# Editing a nanobody against an AsnC-family transcriptional regulator

The surface covered by the nanobody comprised a helix, an adjoining loop and a strand of an AsnC-family transcriptional regulator from Rhodobacterales. All structures and binding effects described here came from computation rather than measurement.

Target sequence: MRCVFVNIRCKPGTSYKVAEDIALREFHSELYSTSGPFDLLLKLYISDKDDVGKFINENLLQIPNIERTETTLTFKAF

Starting nanobody: QVKLQESGGGLVQPGESLTLSCAVSVRLSDFLLAGWYRQAPGKQREMVASIADSGKTRYLDSVKGRFTVSRDNTKNTVKLQMNSLKPEDTAIYYCNAARFDDALLVDYWGQGTQVTVSS

In silico complex, binder last:
Amino acid sequence: MRCVFVNIRCKPGTSYKVAEDIALREFHSELYSTSGPFDLLLKLYISDKDDVGKFINENLLQIPNIERTETTLTFKAF
Amino acid sequence: QVKLQESGGGLVQPGESLTLSCAVSVRLSDFLLAGWYRQAPGKQREMVASIADSGKTRYLDSVKGRFTVSRDNTKNTVKLQMNSLKPEDTAIYYCNAARFDDALLVDYWGQGTQVTVSS
């Protein structure tokens, strides 16, 4: 399992709708409401056998009201 | 402070119906998501039905068409109507609800109620 962090910028006023859609799909490990250039921070685990980019495109980027994302792959937890 | 209390479980025959109810001790409209999970002995807990504050729902494939989740924000209750029950539905059913506490979306859980469908 690989740990991935995704920063999510939502259309203004829609972050709770985006959070609902993420929560309903149940692929998150943790979901945070954040300040600054992004509105949500998503922590998730992806199987080592799966393509991260494909997973994000098929599951996350299909959610309405997401304006952009920044994905951080991790190598090792200390 | 936040407490979820399930009721309505029991022993039934295949094909019968049950209604589970979950009383939430605080304002249910503050919760982004509410719903029901189940766990059979030796198995992992699985989502059965979820309902968002917007009214949007999601169901486990094996229960679609048989189970209906609803929430009543005025009574602070979440319900699961279970029709056409099968022995494979036998499990402890847990009420779940999630809201943002500070920055984090936090899950709250009930104690569980047993549903047994005789084989």

Residues are numbered sequentially along each chain, not by an antibody scheme. The binder's CDR1 and CDR2 loops lay against the target helix, around Y16 to L24. CDR2 and the framework met the target's loop residue E26, while CDR3 formed backbone hydrogen bonds with the target strand, E30 to S33. Each candidate was made from, and compared with, the best design so far, termed the current lead.

## S50K + F100L

With S50K + F100L installed, the nanobody was predicted to be an inferior binder. In CDR2, S50 had only grazed target L24, whereas lysine formed a salt bridge with target E26 and a hydrogen bond to the backbone of A23. In CDR3, F100 had packed against target Y16, A19, Y32 and S33, but leucine merely brushed S33. Losing the broad aromatic ring may have outweighed the new polar contacts.

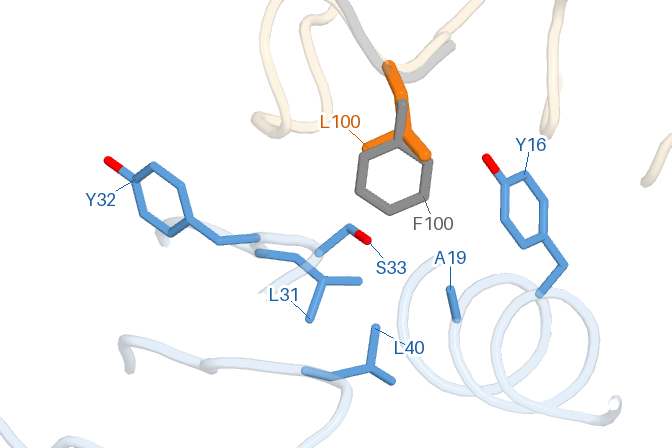
F100L near target Y16, A19, Y32 and S33, with the old side chain gray, the new one orange and target residues blue. Here and below, any dashes link polar atoms that lie close in one sampled model; the text follows the consensus of the predictions, so the two can differ.

## S50R + F100M + L104P

S50R + F100M + L104P yielded a far looser predicted binder, with no reliable placement on the target. Besides enlarging position 50 and removing the F100 ring, the edits replaced a CDR3 leucine that had rested on target E30 and Y32. Proline could have distorted the backbone that pairs with the strand, although no edit could be singled out.

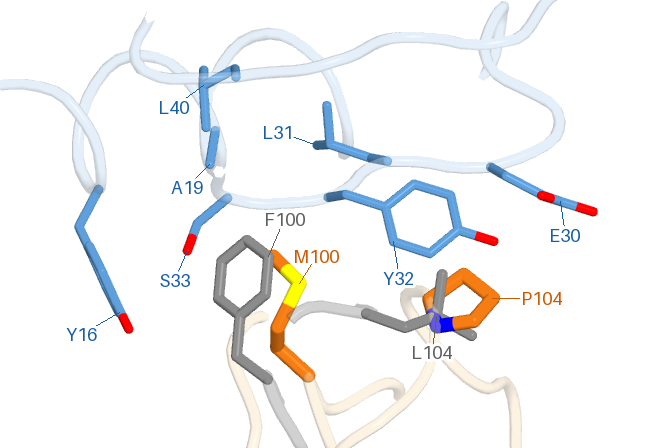
F100M and L104P near target Y16, A19, E30 and Y32.

## S50L

After S50L, the binder showed a predicted gain in affinity, and this candidate became the current lead. Where serine had scarcely reached target L24, leucine packed against both L24 and E26. Its branched, nonpolar side chain probably filled space beside the target's leucine and the aliphatic stem of the glutamate. The gain came despite the loss of packing between binder R58 and target R25, and between binder F100 and target Y16.

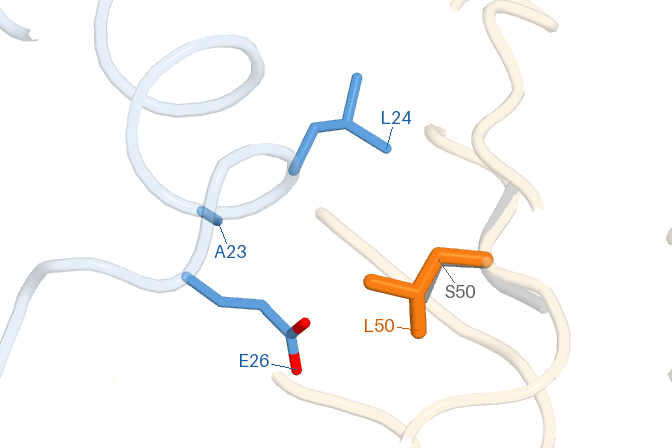
S50L near target A23, L24 and E26.

## A103G + D107A

A103G + D107A raised the computed affinity, and both CDR3 edits were carried forward. Glycine kept the backbone hydrogen bond that alanine had made with target S33, and position 107 had no persistent target contact before or after. The contacts therefore did not explain the gain.

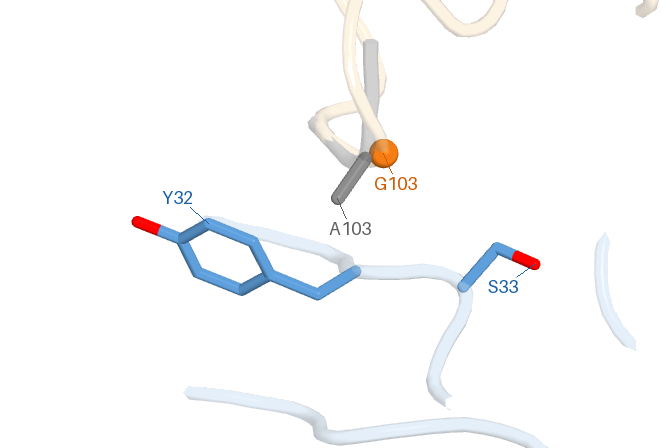
A103G near target Y32 and S33.

## S54A + F100D

Modelling S54A + F100D suggested much poorer binding, and no dependable complex emerged. In CDR2, S54 had hydrogen-bonded to target E20 through both backbone and side chain, and alanine lacks the hydroxyl. Aspartate placed a charge where F100 had packed against target A19, L31, Y32 and S33. Either change could plausibly have destabilized the interface.

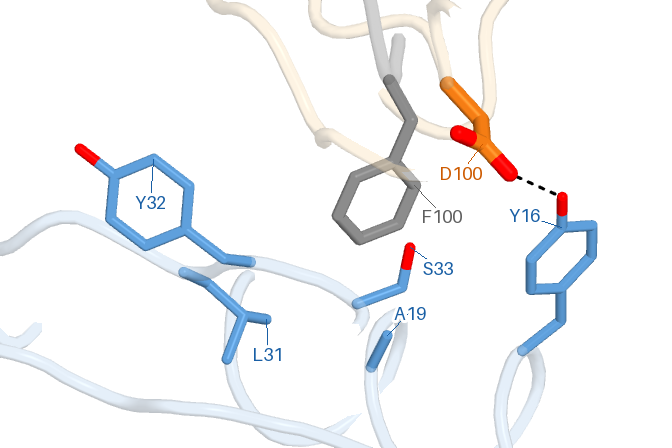
F100D near target A19, L31, Y32 and S33.

## S54P + L104R

From the predictions, it seemed that S54P + L104R left affinity lower. Proline, which has neither a hydroxyl nor a backbone NH to donate, lost both hydrogen bonds to target E20. Arginine at 104 still lay against target Y32 but gave up leucine's packing on E30, despite their complementary charges. Both losses may have contributed.

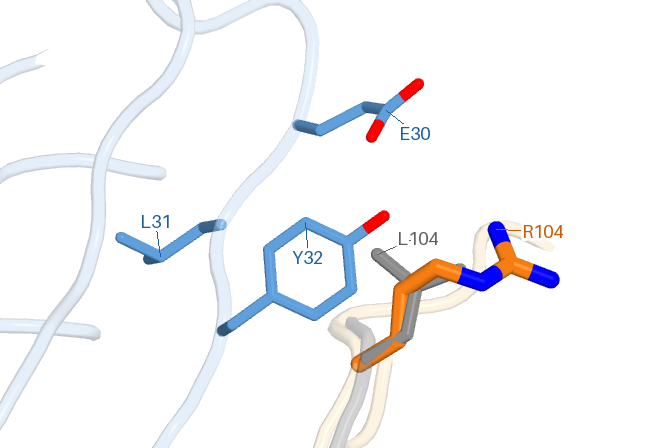
L104R near target E30, L31 and Y32.

## K56S

With K56S installed, the nanobody was predicted to be about equivalent to the current lead, which was retained. The CDR2 lysine had formed a salt bridge with target D21 and packed on L24, while serine only skimmed K17 and L24. The salt bridge apparently contributed little, perhaps because water competes well for such charged groups.

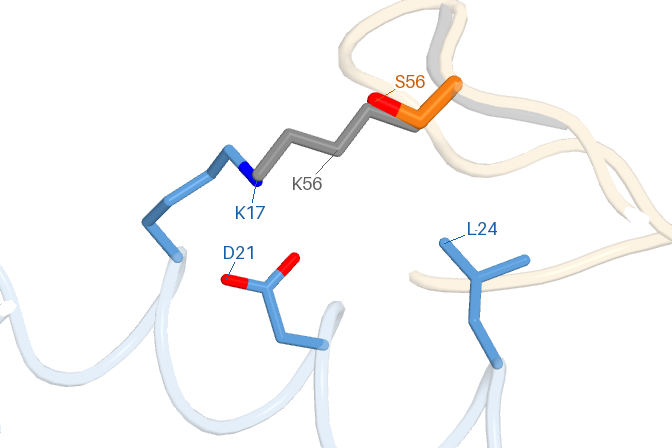
K56S near target K17, D21 and L24.

## L50H + S54E + G103Q

L50H + S54E + G103Q gave a far looser binder in the prediction, without a credible bound arrangement. Histidine put a polar ring in place of the leucine packed on target L24 and E26, and glutamine added bulk where the binder backbone met target S33. Glutamate at 54 replaced a hydrogen-bond donor to target E20 with a like charge, making repulsion one possible cause.

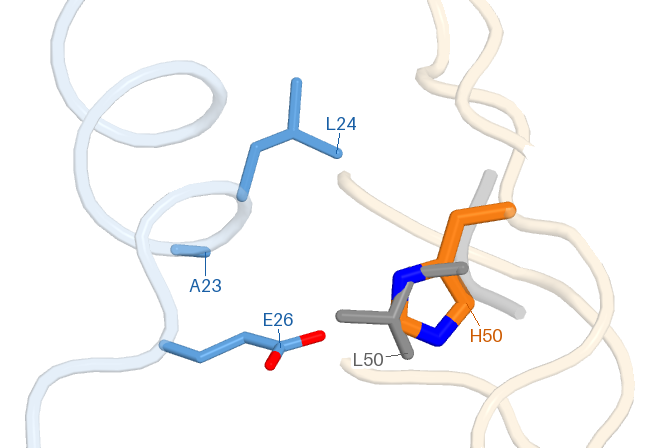
L50H near target A23, L24 and E26.

## D53L + G103A

After D53L + G103A, predicted affinity was roughly at parity with the current lead, and neither edit was kept. Leucine removed a CDR2 negative charge close to target E20 and made a backbone hydrogen bond to that residue. Alanine at 103 preserved the backbone bond to target S33. Relieving the apparent repulsion thus brought no net benefit, although the two edits might have offset each other.

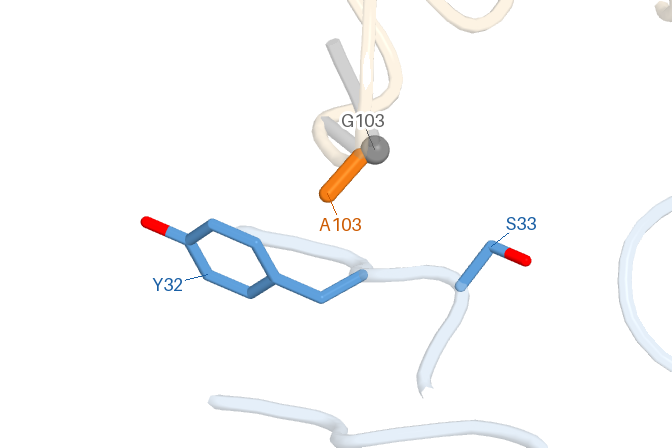
G103A near target Y32 and S33.

## D30W + L32Q + L104V

D30W + L32Q + L104V lowered the computed affinity sharply. In CDR1, D30 had grazed target Y16 and L32 had packed on Y16, A19 and E20, but neither replacement held a steady contact. Valine at 104 retained target E30 and lost Y32.

The binder also shifted on the target. Its F100 left A19 and Y32 for A23, and its G103 gained a backbone bond to L31. Replacing the nonpolar L32 with polar glutamine may have removed an anchor on the helix.

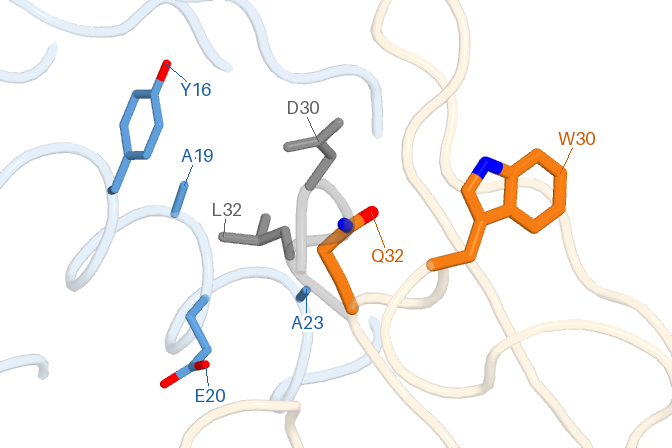
L32Q and D30W near target Y16, A19 and E20.

## R58D + L104A

Modelling R58D + L104A suggested poorer binding. In CDR2, R58 had formed a salt bridge with target E26, packed against L24 and hydrogen-bonded to the L24 backbone. The shorter, oppositely charged aspartate kept only a marginal contact with L24. Alanine at 104 held target Y32 but no longer packed on E30, so the decline could have arisen at either site.

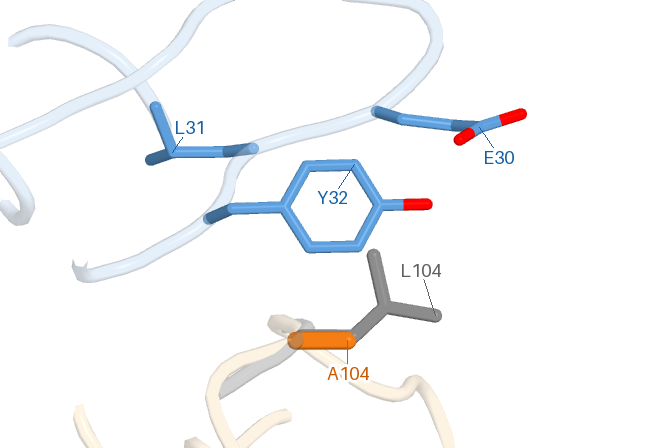
L104A near target E30, L31 and Y32.

## S29F + S54H + L105V

S29F + S54H + L105V appeared to leave predicted affinity far lower, and the complex could not be modelled with confidence. S29, in CDR1, had made no lasting target contact. Histidine replaced the small serine bonded to target E20, and valine shortened the CDR3 leucine that had both packed on target L31 and paired with its backbone. A poor fit at these two contact sites was a plausible cause.

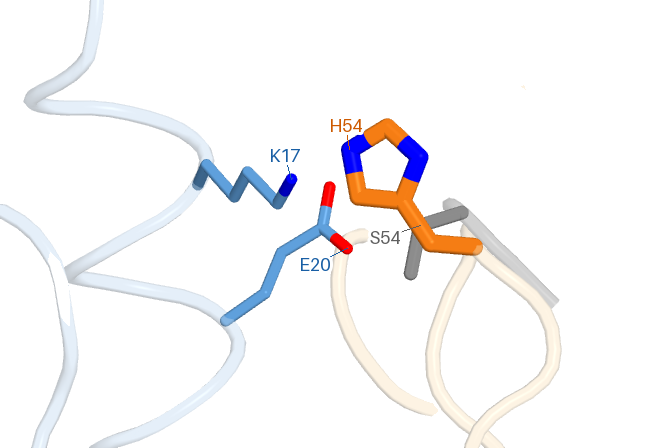
S54H near target K17 and E20.

## S29A + L33I + V106T

With S29A + L33I + V106T installed, the nanobody was predicted to be a superior binder, and it became the current lead. In CDR1, isoleucine packed on target A23 and L24, as leucine had. Position 29 and the CDR3 position 106 had no stable target contact in either form. A subtle change in packing or loop shape was possible, but the contacts offered no explanation.

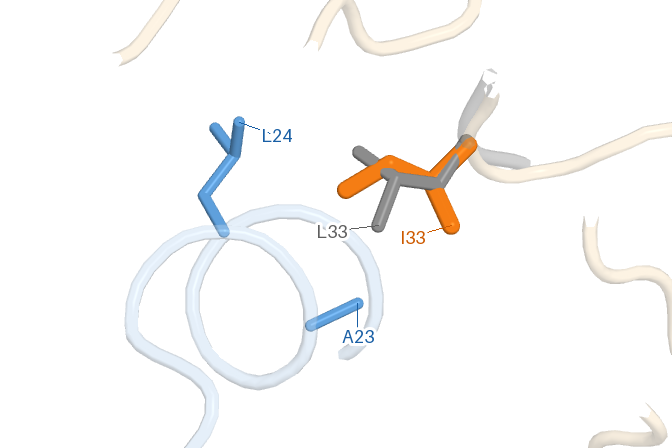
L33I near target A23 and L24.

## L32V + L50M + L105F

L32V + L50M + L105F yielded a much looser predicted binder. Valine retained the packing on target Y16, A19 and E20. Phenylalanine kept its predecessor's contacts with target L31 and also reached A23 and H28. Methionine, however, lost the packing on target E26 and only grazed L24.

Elsewhere, binder A52 lost its packing on target L24, and binder L104 on target E30. The larger ring or the flexible methionine may have unsettled the surrounding fit.

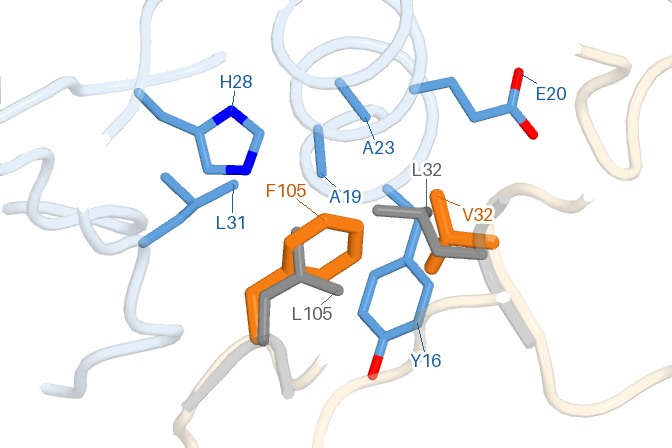
L32V and L105F near target Y16, A19, E20, A23, H28 and L31.

## L32R + S54N + L104M

After L32R + S54N + L104M, the binder showed a large predicted loss in affinity and had no well-defined position on the target. Arginine introduced a long, charged side chain where leucine had packed on target Y16, A19 and E20. Asparagine can donate hydrogen bonds but may not have matched serine's geometry at E20, and methionine replaced the leucine on target E30 and Y32. Their separate effects remained unknown.

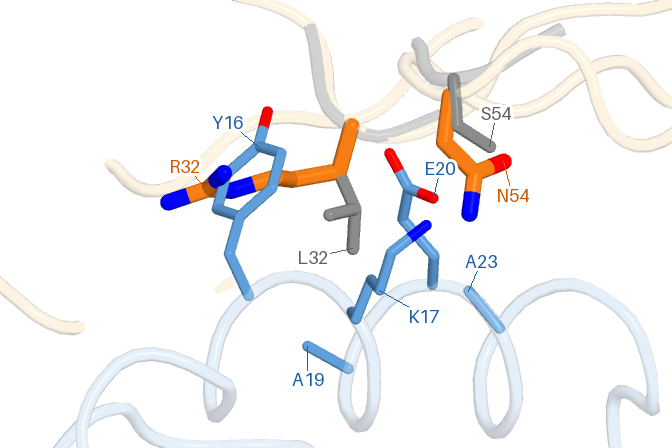
L32R and S54N near target Y16, A19 and E20, with the variant superimposed on the earlier design's pose.

## T57L + R58Y + F100T

T57L + R58Y + F100T greatly lowered the computed affinity and left the binding mode uncertain. T57, in CDR2, had been only in slight contact with target L24. Tyrosine could not reproduce arginine's salt bridge to target E26, and threonine offered far less surface than phenylalanine to A19, L31, Y32 and S33. Weakening both sites at once probably accounted for the result.

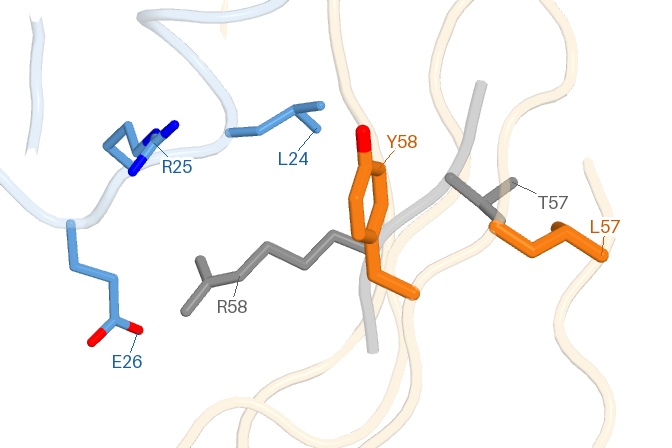
R58Y and T57L near target L24, R25 and E26.

## K56S

Modelling K56S, now in the lead carrying S29A + L33I + V106T, suggested essentially unchanged binding, and the edit was not kept. Serine again exchanged the salt bridge to target D21 and the packing on L24 for glancing contacts with K17 and L24. The lysine thus seemed dispensable in both backgrounds.

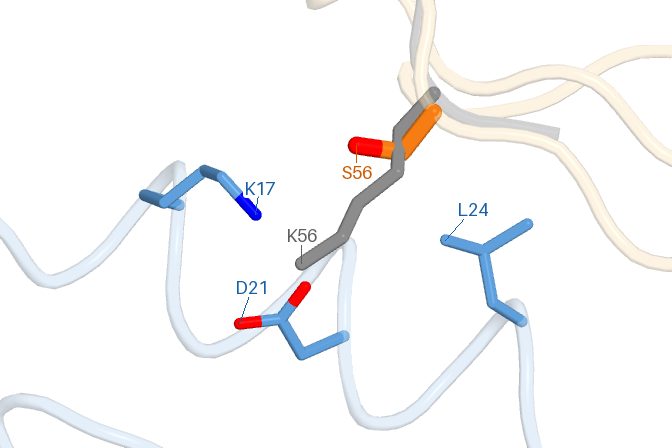
K56S near target K17, D21 and L24.

## A34G + K56S

It seemed that A34G + K56S left predicted affinity about where it was, so the current lead stood. Position 34, in CDR1, made no sustained target contact as alanine or glycine. Serine at 56 again lost the salt bridge to target D21 and the packing on L24, while binder S54 gained packing on target K17, with no evident net effect.

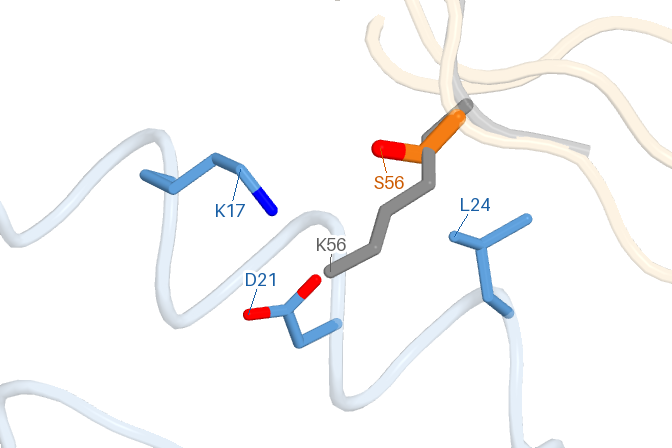
K56S near target K17, D21 and L24.

## The final design

The best design carried S29A + L33I + S50L + A103G + V106T + D107A. It was predicted to bind far better than the starting nanobody, with a confidently modelled interface.

Final sequence: QVKLQESGGGLVQPGESLTLSCAVSVRLADFLIAGWYRQAPGKQREMVALIADSGKTRYLDSVKGRFTVSRDNTKNTVKLQMNSLKPEDTAIYYCNAARFDDGLLTAYWGQGTQVTVSS

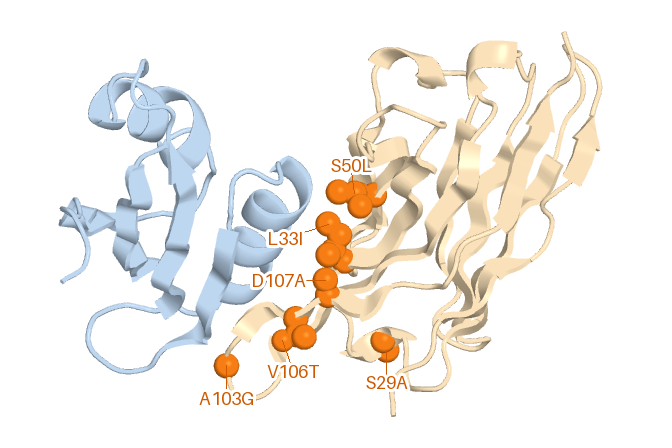
The final complex, with the target pale blue, the binder pale orange and side chains differing from the start as orange spheres.

## What the target wants from a binder

Along the target helix, the predictions favored aliphatic side chains: binder L32 on Y16, A19 and E20, I33 on A23 and L24, and L50 on L24 and E26. Only S50L improved predicted binding as a single edit. The target's acidic residues were met by hydrogen-bond donors, with binder S54 at E20 and both R58 and framework Y37 at E26. The salt bridge from binder K56 to target D21 appeared optional.

Along the target strand, the predictions favored an aromatic F100, a small residue at 103 and leucines at 104 and 105, with the binder backbone paired to target L31 and S33.

Every candidate that replaced binder L32, S54, R58, F100, L104 or L105 fared worse, although each carried several edits, so these preferences remain inferences. On that evidence, the predictions argued against polar or charged residues at 32, loss of the ring at 100, loss of the positive charge at 58, proline at 54 or 104, and exchanging L50 for a longer or more polar side chain.